Side-chain replacements in a minibinder against a LigA subunit domain

The binder covered a largely helical surface, made of hydrophobic, polar and basic side chains, on a bacterial extradiol ring-cleavage dioxygenase LigAB LigA subunit domain-containing protein. The binder was an 88-residue chain with three helices. All structures and effects described here came from computational comparisons of predicted interfaces, and none was measured.

Target sequence: MSQYQLSRLLRDIARDAETARRCHTELPAVLENYNLDEAEKDAVKNWSIPALYDMGINPLLLLTSSMAMGTDIRAYSAALKEKRSS

Starting binder: MSKKELAKKILKKILKQAKKFQKVEDKYLDLEDKGELSKKAQKKFDKIYKKFEKEFIKTLKLFEKIADEDEEVEELVEEAAKEALKQQ

Co-folded model of the target and the binder:
Amino acid sequence: MSQYQLSRLLRDIARDAETARRCHTELPAVLENYNLDEAEKDAVKNWSIPALYDMGINPLLLLTSSMAMGTDIRAYSAALKEKRSS
Amino acid sequence: MSKKELAKKILKKILKQAKKFQKVEDKYLDLEDKGELSKKAQKKFDKIYKKFEKEFIKTLKLFEKIADEDEEVEELVEEAAKEALKQQ
């Protein structure tokens, strides 16, 4: 259930530029709209691609949401490659 | 095929995979919003999601192989990322 809410947040970020902008300027207010546990909130706060992947986020959703947050696809690839090697 | 042409093909494939995945997500969400998402349908979507993940990882590995070797490929990657954001 918490994974569902995390995926919903990431979909909103990927599909709505205003949500992505608010994640940079008022993240706590955005997070209050979702039922997330503390580990999930920390992963979003730090935009930890390895942590988000470990929590079960589909890598395609993780890619599109990461790009909306301003992450370079090379940085995304490097972070995910490191996780796959472990 | 040149490394530049190959990189464009891989990036187009990645963007196509992402767009197709979004369409599958839309179907899932529509059923969920209507209260029509059965356990059987949820299991079917879970299998579809895993299939998309496997195909995407294969494509991403191809990208990783050529991206570290060619500066022009890196620039194309950044352009493709910007274009993907515009399609939202």
């Amino acid at each position: 259930m918490s994974q569902y809410q995390l995926s919903r947040l990431l979909r909103d970020i990927a599909r709505d530029a205003e949500t992505a902008r608010r994640c940079h300027t008022e993240l706590p207010a955005v997070l209050e709209n979702y039922n997330l546990d503390e580990a999930e909130k920390d992963a979003v706060k730090n935009w930890s691609i390895p942590a988000l992947y470990d929590m079960g986020i589909n890598p395609l959703l993780l890619l599109t949401s990461s790009m909306a947050m301003g992450t370079d696809i090379r940085a995304y690839s490097a972070a995910l490659k490191e996780k796959r090697s472990s | 095929m040149s490394k530049k042409e190959l990189a464009k093909k891989i990036l187009k494939k990645i963007l196509k995979q992402a767009k197709k995945f979004q369409k599958v997500e839309d179907k899932y969400l529509d059923l969920e919003d209507k209260g029509e998402l059965s356990k059987k349908a949820q299991k079917k979507f879970d299998k579809i999601y895993k299939k998309f993940e496997k195909e995407f990882i294969k494509t991403l590995k191809l990208f990783e192989k050529i991206a570290d070797e060619d500066e022009e490929v890196e620039e194309l990657v950044e352009e493709a990322a910007k274009e993907a954001l515009k399609q939202q």

Each step altered the parent sequence, meaning the best binder up to that point. Residues belong to the binder unless assigned to the target.

The first step introduced valine in place of Ile14, lysine in place of Glu25, methionine in place of Leu29 and aspartate in place of Glu53. On the target, Ile14 had grazed Leu63, Glu25 had paired with Arg11 and Arg15, Leu29 had rested on Arg11, and Glu53 on Pro59. The result was a large predicted loss, with no reliable binding pose. Lysine facing arginines may have been repulsive, but its effect was not isolated.

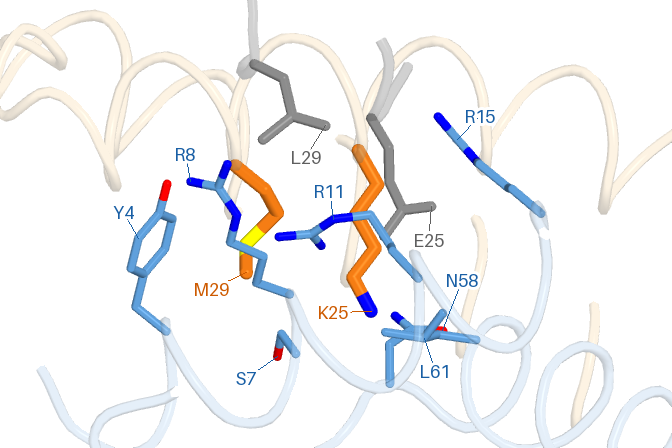
Lysine in place of Glu25 and methionine in place of Leu29, overlaid on the parent pose near target Arg11 and Arg15, with old side chains gray, new ones orange and target residues blue. Throughout, dashed lines are the polar contacts of just the one model drawn; a bond that most other predictions lack is treated as absent in the text.

Asparagine was then tried alone in place of Glu53, the second-helix neighbor of target Pro59. The modelled interface deteriorated sharply, and again no dependable pose emerged. Glutamate's length, charge or helical preference may therefore have mattered.

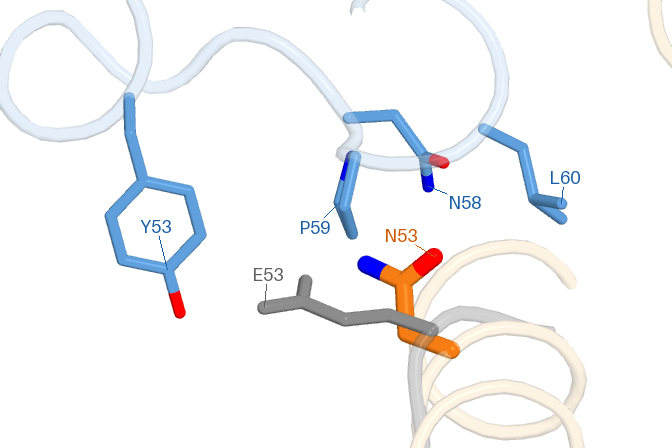
Asparagine in place of Glu53, overlaid on the parent pose near target Tyr53 and Pro59.

Next came isoleucine in place of Phe21, which lay in the first helix against target Asn58 and Leu60. Predicted affinity decreased greatly. Isoleucine reached only Leu60, and Phe52 lost its own contact with that target residue, suggesting that the flat ring had supported the surrounding packing.

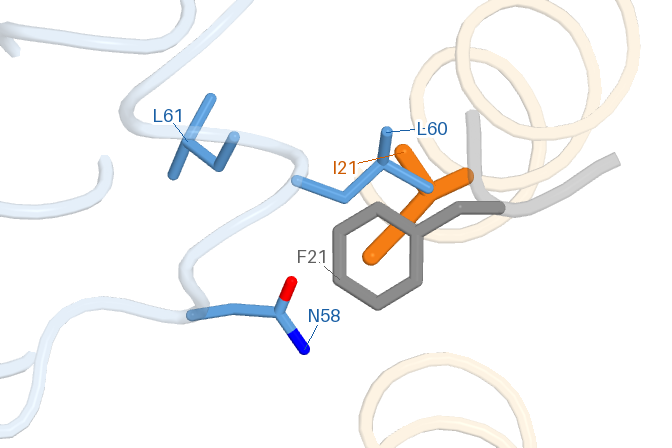
Isoleucine in place of Phe21, with target Asn58, Leu60 and Leu61.

In the third helix, isoleucine was put in place of Leu85, which touched target Ala68. The replacement was predicted to be neutral and was not kept. Isoleucine merely brushed target Met67, so little seemed to depend on branching here.

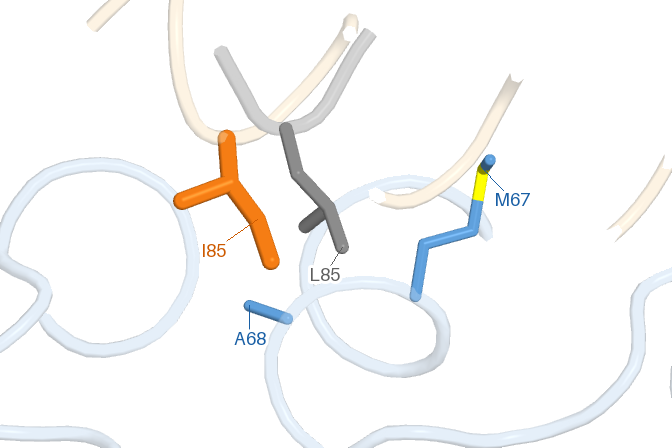
Isoleucine in place of Leu85, with target Met67 and Ala68.

Methionine in place of Phe21 revisited the contact with target Asn58 and Leu60. This gave a clear predicted loss, though a smaller one than isoleucine had. Methionine reached both residues, but Phe52 again parted from target Leu60. A flexible chain apparently imitated the ring only in part.

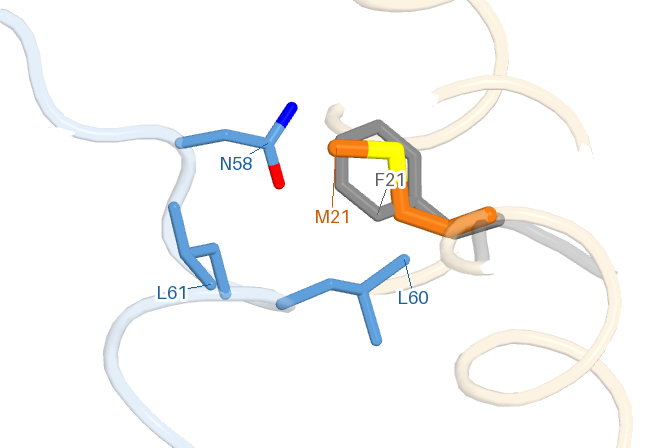
Methionine in place of Phe21, with target Asn58, Leu60 and Leu61.

The following step placed glutamate in place of Ile57, which leaned on target Arg84. It was expected to reduce affinity severely, and the binder could not be placed with confidence. Despite the nearby positive charge, the position probably needed a nonpolar surface.

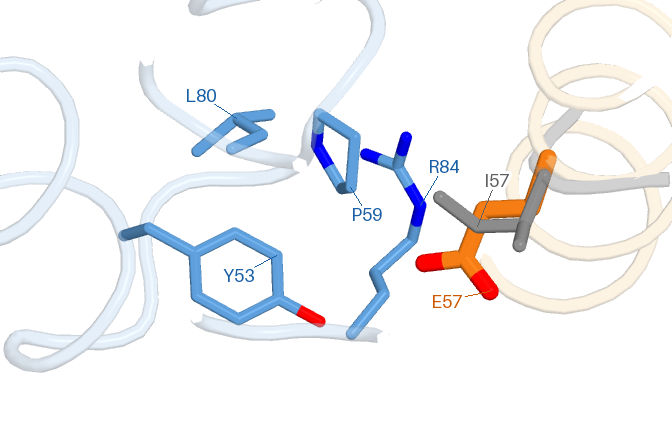
Glutamate in place of Ile57, with target Pro59, Leu80 and Arg84.

Another step combined leucine in place of Glu53, tyrosine in place of Lys61, phenylalanine in place of Ala84 and isoleucine in place of Gln88. The old residues had respectively met target Pro59, lain against the like-charged Arg84, grazed Met67 and hydrogen-bonded to the Ala14 backbone. The combination was predicted to be strongly deleterious and gave no credible pose. Losing Glu53 might have sufficed, although the contributions could not be separated.

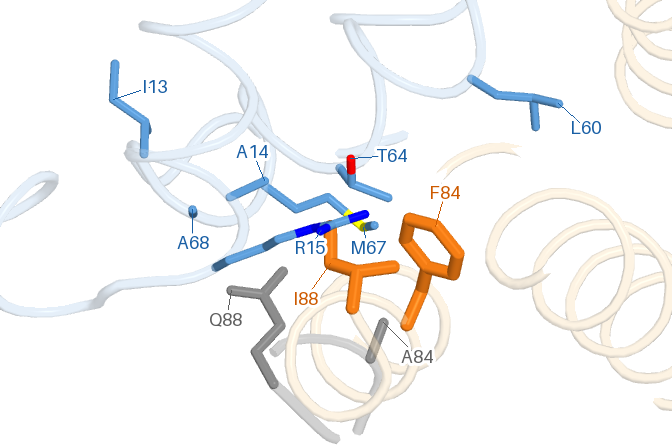
Isoleucine in place of Gln88 and phenylalanine in place of Ala84, overlaid on the parent pose near target Ala14 and Met67.

Aspartate was introduced in place of Tyr49, a second-helix residue that scarcely reached target Asn58. The modelled interface improved greatly, and the variant became the parent sequence. Asp49 packed against target Asn58 and formed hydrogen bonds with it, including one involving backbone. Gln17 and Ala18 also settled on target Leu60. A short hydrogen-bond acceptor probably suited this loop better than a bulky ring.

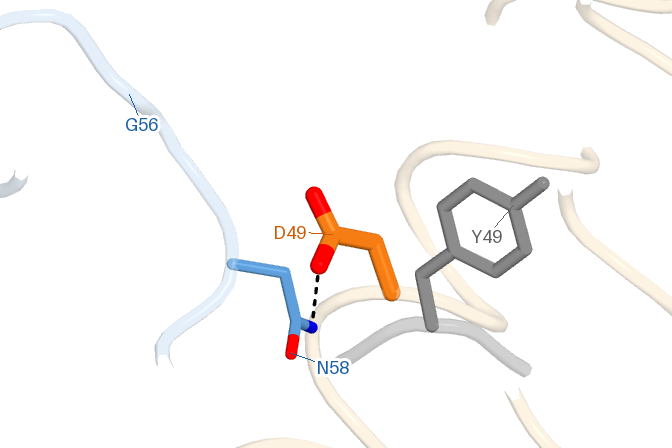
Aspartate in place of Tyr49, with target Gly56 and Asn58.

The new parent received tyrosine in place of both Leu11 and Phe21, leucine in place of Asp46 and arginine in place of Phe56. Leu11 and Asp46 had skimmed target Ile73 and Tyr4, respectively, while Phe21 covered target Asn58 and Leu60, and Phe56 sat among target Pro59, Leu60, Leu63 and Tyr76. A large predicted loss followed. The binder shifted, Tyr21 kept only target Asn58, and Arg56 turned toward target Tyr53, Gly56 and Pro59. Putting a charge into the hydrophobic patch was a plausible cause, though not a proven one.

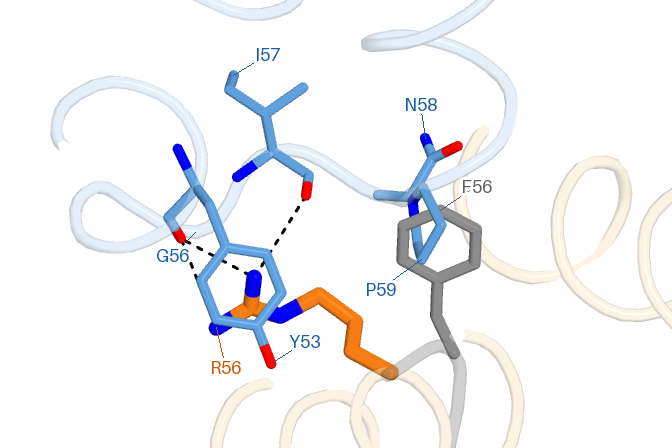
Arginine in place of Phe56, with the old binder overlaid on the new pose near target Tyr53, Gly56 and Pro59.

Valine was tried in place of Glu78, which had no persistent contact in the parent but had lain near target Asp72 in the starting design. Predicted affinity increased, and the replacement was carried forward. Val78 nestled against target Asp72 and Arg74, while Ala67 and Asp68 also engaged that arginine. Removing a negative charge beside an aspartate probably allowed a closer approach.

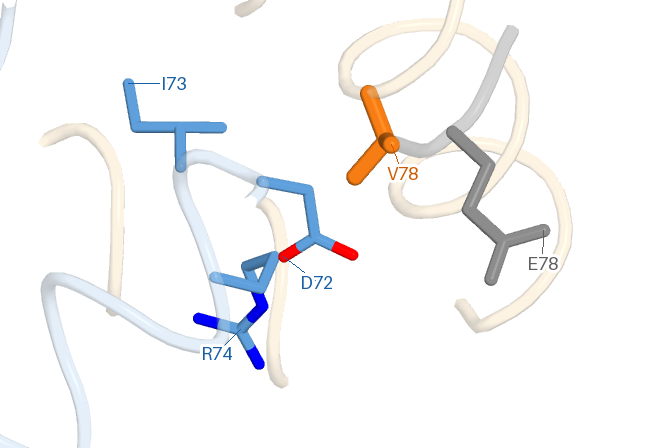
Valine in place of Glu78, with target Asp72, Ile73 and Arg74.

The next variant carried tryptophan in place of Gln22, isoleucine in place of Leu29, leucine in place of Glu53 and tyrosine in place of Glu74. On the target, Gln22 had hydrogen-bonded to Arg11, Leu29 had spanned Tyr4, Ser7, Arg8 and Arg11, Glu53 had hydrogen-bonded to Tyr53, and Glu74 had paired with Arg74. The modelled interface deteriorated markedly. Those polar bonds disappeared, Ile29 retained only target Arg8, and Asp49 lost its backbone hydrogen bond. New packing by Trp22 on target Ala14, Arg15 and Thr64 apparently could not compensate.

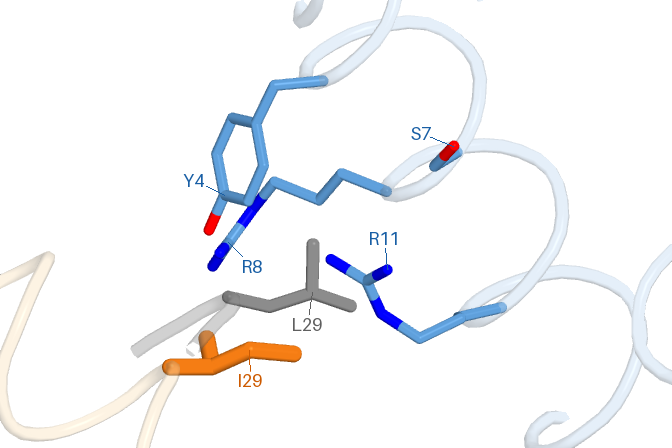
Isoleucine in place of Leu29, with target Tyr4, Ser7, Arg8 and Arg11.

A further step used leucine in place of Glu32, aspartate in place of Phe52, isoleucine in place of Phe63 and asparagine in place of Asp68. These positions had contacted target Tyr4, Leu60, Ile73 and Arg74, respectively. The set was expected to reduce affinity substantially. Leu32 stayed on target Tyr4, but the other contacts vanished, so the loss of aromatic packing and a salt bridge may have acted together.

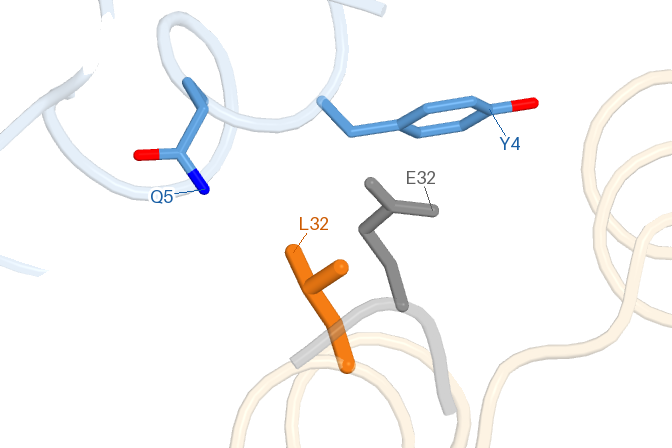
Leucine in place of Glu32, with target Tyr4 and Gln5.

Glutamate was put in place of Gln42, which lightly touched target Tyr4. Predicted affinity was essentially unchanged, and the parent was retained. Glu42 gained a hydrogen bond to the tyrosine, perhaps offset by the loss of the bonds from Gln22 and Glu25 to target Arg11.

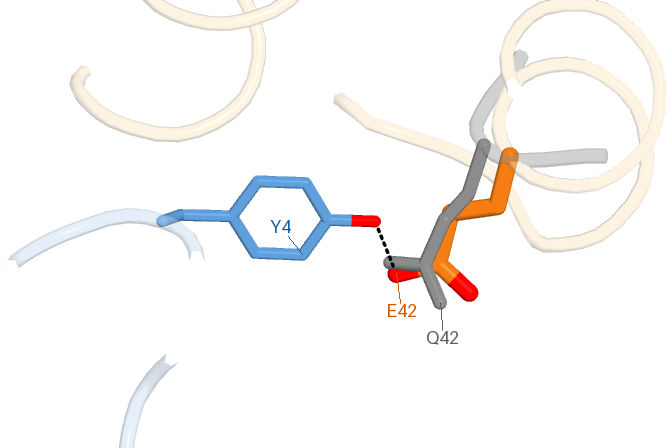
Glutamate in place of Gln42, with target Tyr4.

Glutamine in place of Asp26 and valine in place of Leu37 were combined with methionine in place of both Leu29 and Glu53. On the target, Asp26 had paired with Arg15, both leucines had touched Tyr4, and Glu53 had bonded to Tyr53. The predicted loss was large, and no trustworthy pose remained. No single cause could be assigned, although every variant lacking Glu53 had fared poorly.

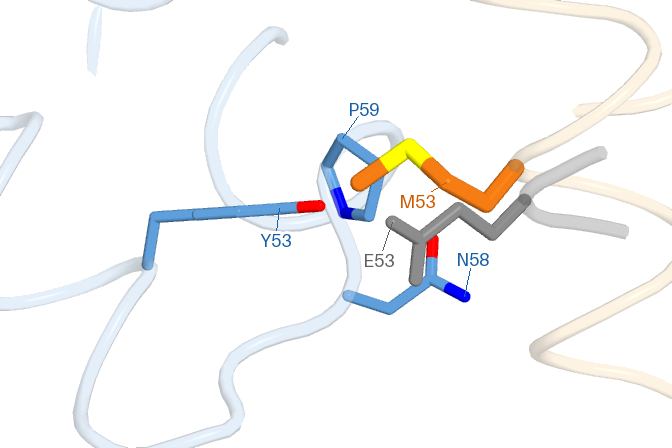
Methionine in place of Glu53, overlaid on the parent pose near target Tyr53, Asn58 and Pro59.

Glutamate in place of both Asp33 and Gln42 was then combined with lysine in place of Ala41 and phenylalanine in place of Leu85. Asp33 had paired with target Arg8, Ala41 had no lasting contact, Gln42 had grazed target Tyr4, and Leu85 now lay on target Met67. This set was predicted to be beneficial and became the parent sequence. Glu33 kept the salt bridge, Lys41 made no stable contact, Glu42 bonded to target Tyr4, and Phe85 spread across target Leu63, Thr64 and Met67. Since Glu42 alone had been neutral, the broader aromatic packing was a reasonable but untested explanation.

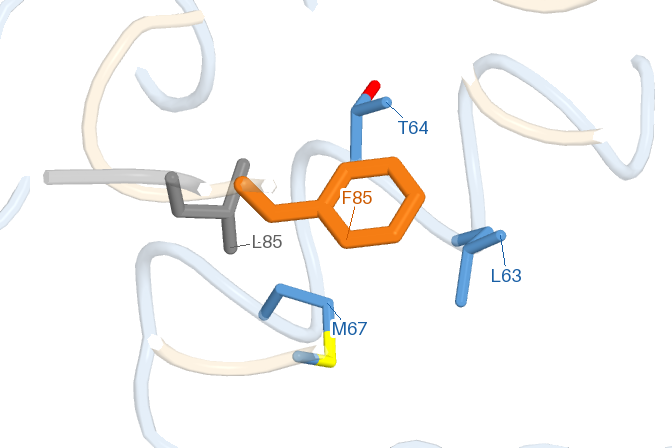
Phenylalanine in place of Leu85, with target Leu63, Thr64 and Met67.

Aspartate was tried in place of Glu32, which rested against target Tyr4. The modelled interface neither improved nor deteriorated appreciably, and the parent stood. Asp32 preserved the contact while Glu42 lost its hydrogen bond, suggesting that this bond contributed little.

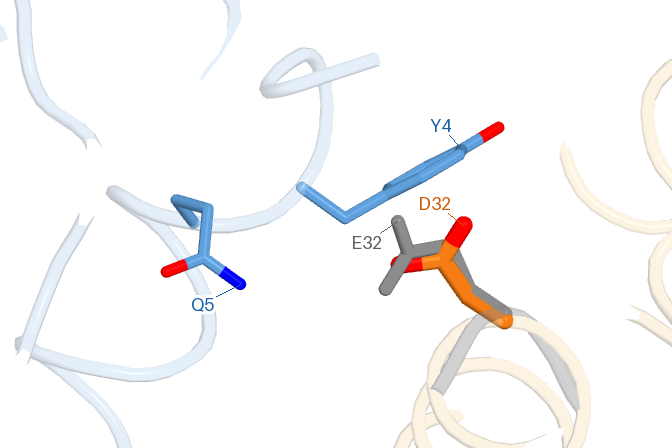
Aspartate in place of Glu32, with target Tyr4 and Gln5.

The best design thus carried Glu33, Lys41, Glu42, Asp49, Val78 and Phe85. Its interface was confidently modelled and represented a large predicted gain over the start.

Final binder: MSKKELAKKILKKILKQAKKFQKVEDKYLDLEEKGELSKKKEKKFDKIDKKFEKEFIKTLKLFEKIADEDEEVEELVVEAAKEAFKQQ

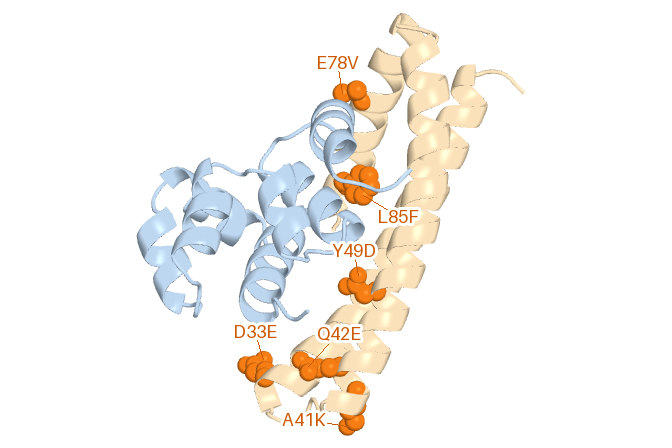
The final complex, with the target pale blue, the binder pale orange and side chains that differ from the start as orange spheres.

Overall, the predictions favored a binder that met the target's Asn58 to Leu63 region with phenylalanine at position 21, aspartate at 49 and glutamate at 53, together with nonpolar Ile57 against target Arg84. They also favored small, uncharged Val78 beside target Asp72. Evidence from combined replacements, and hence less certain, supported phenylalanines at 52, 56, 63 and 85 over the hydrophobic surface, leucine at 29, and acidic residues at 25, 26, 68 and 74 facing the target's arginines. Positions 32 and 42, beside target Tyr4, tolerated conservative changes. The predictions argued against aliphatic substitutes for Phe21, any tested departure from Glu53, and negative charge at position 57 or 78.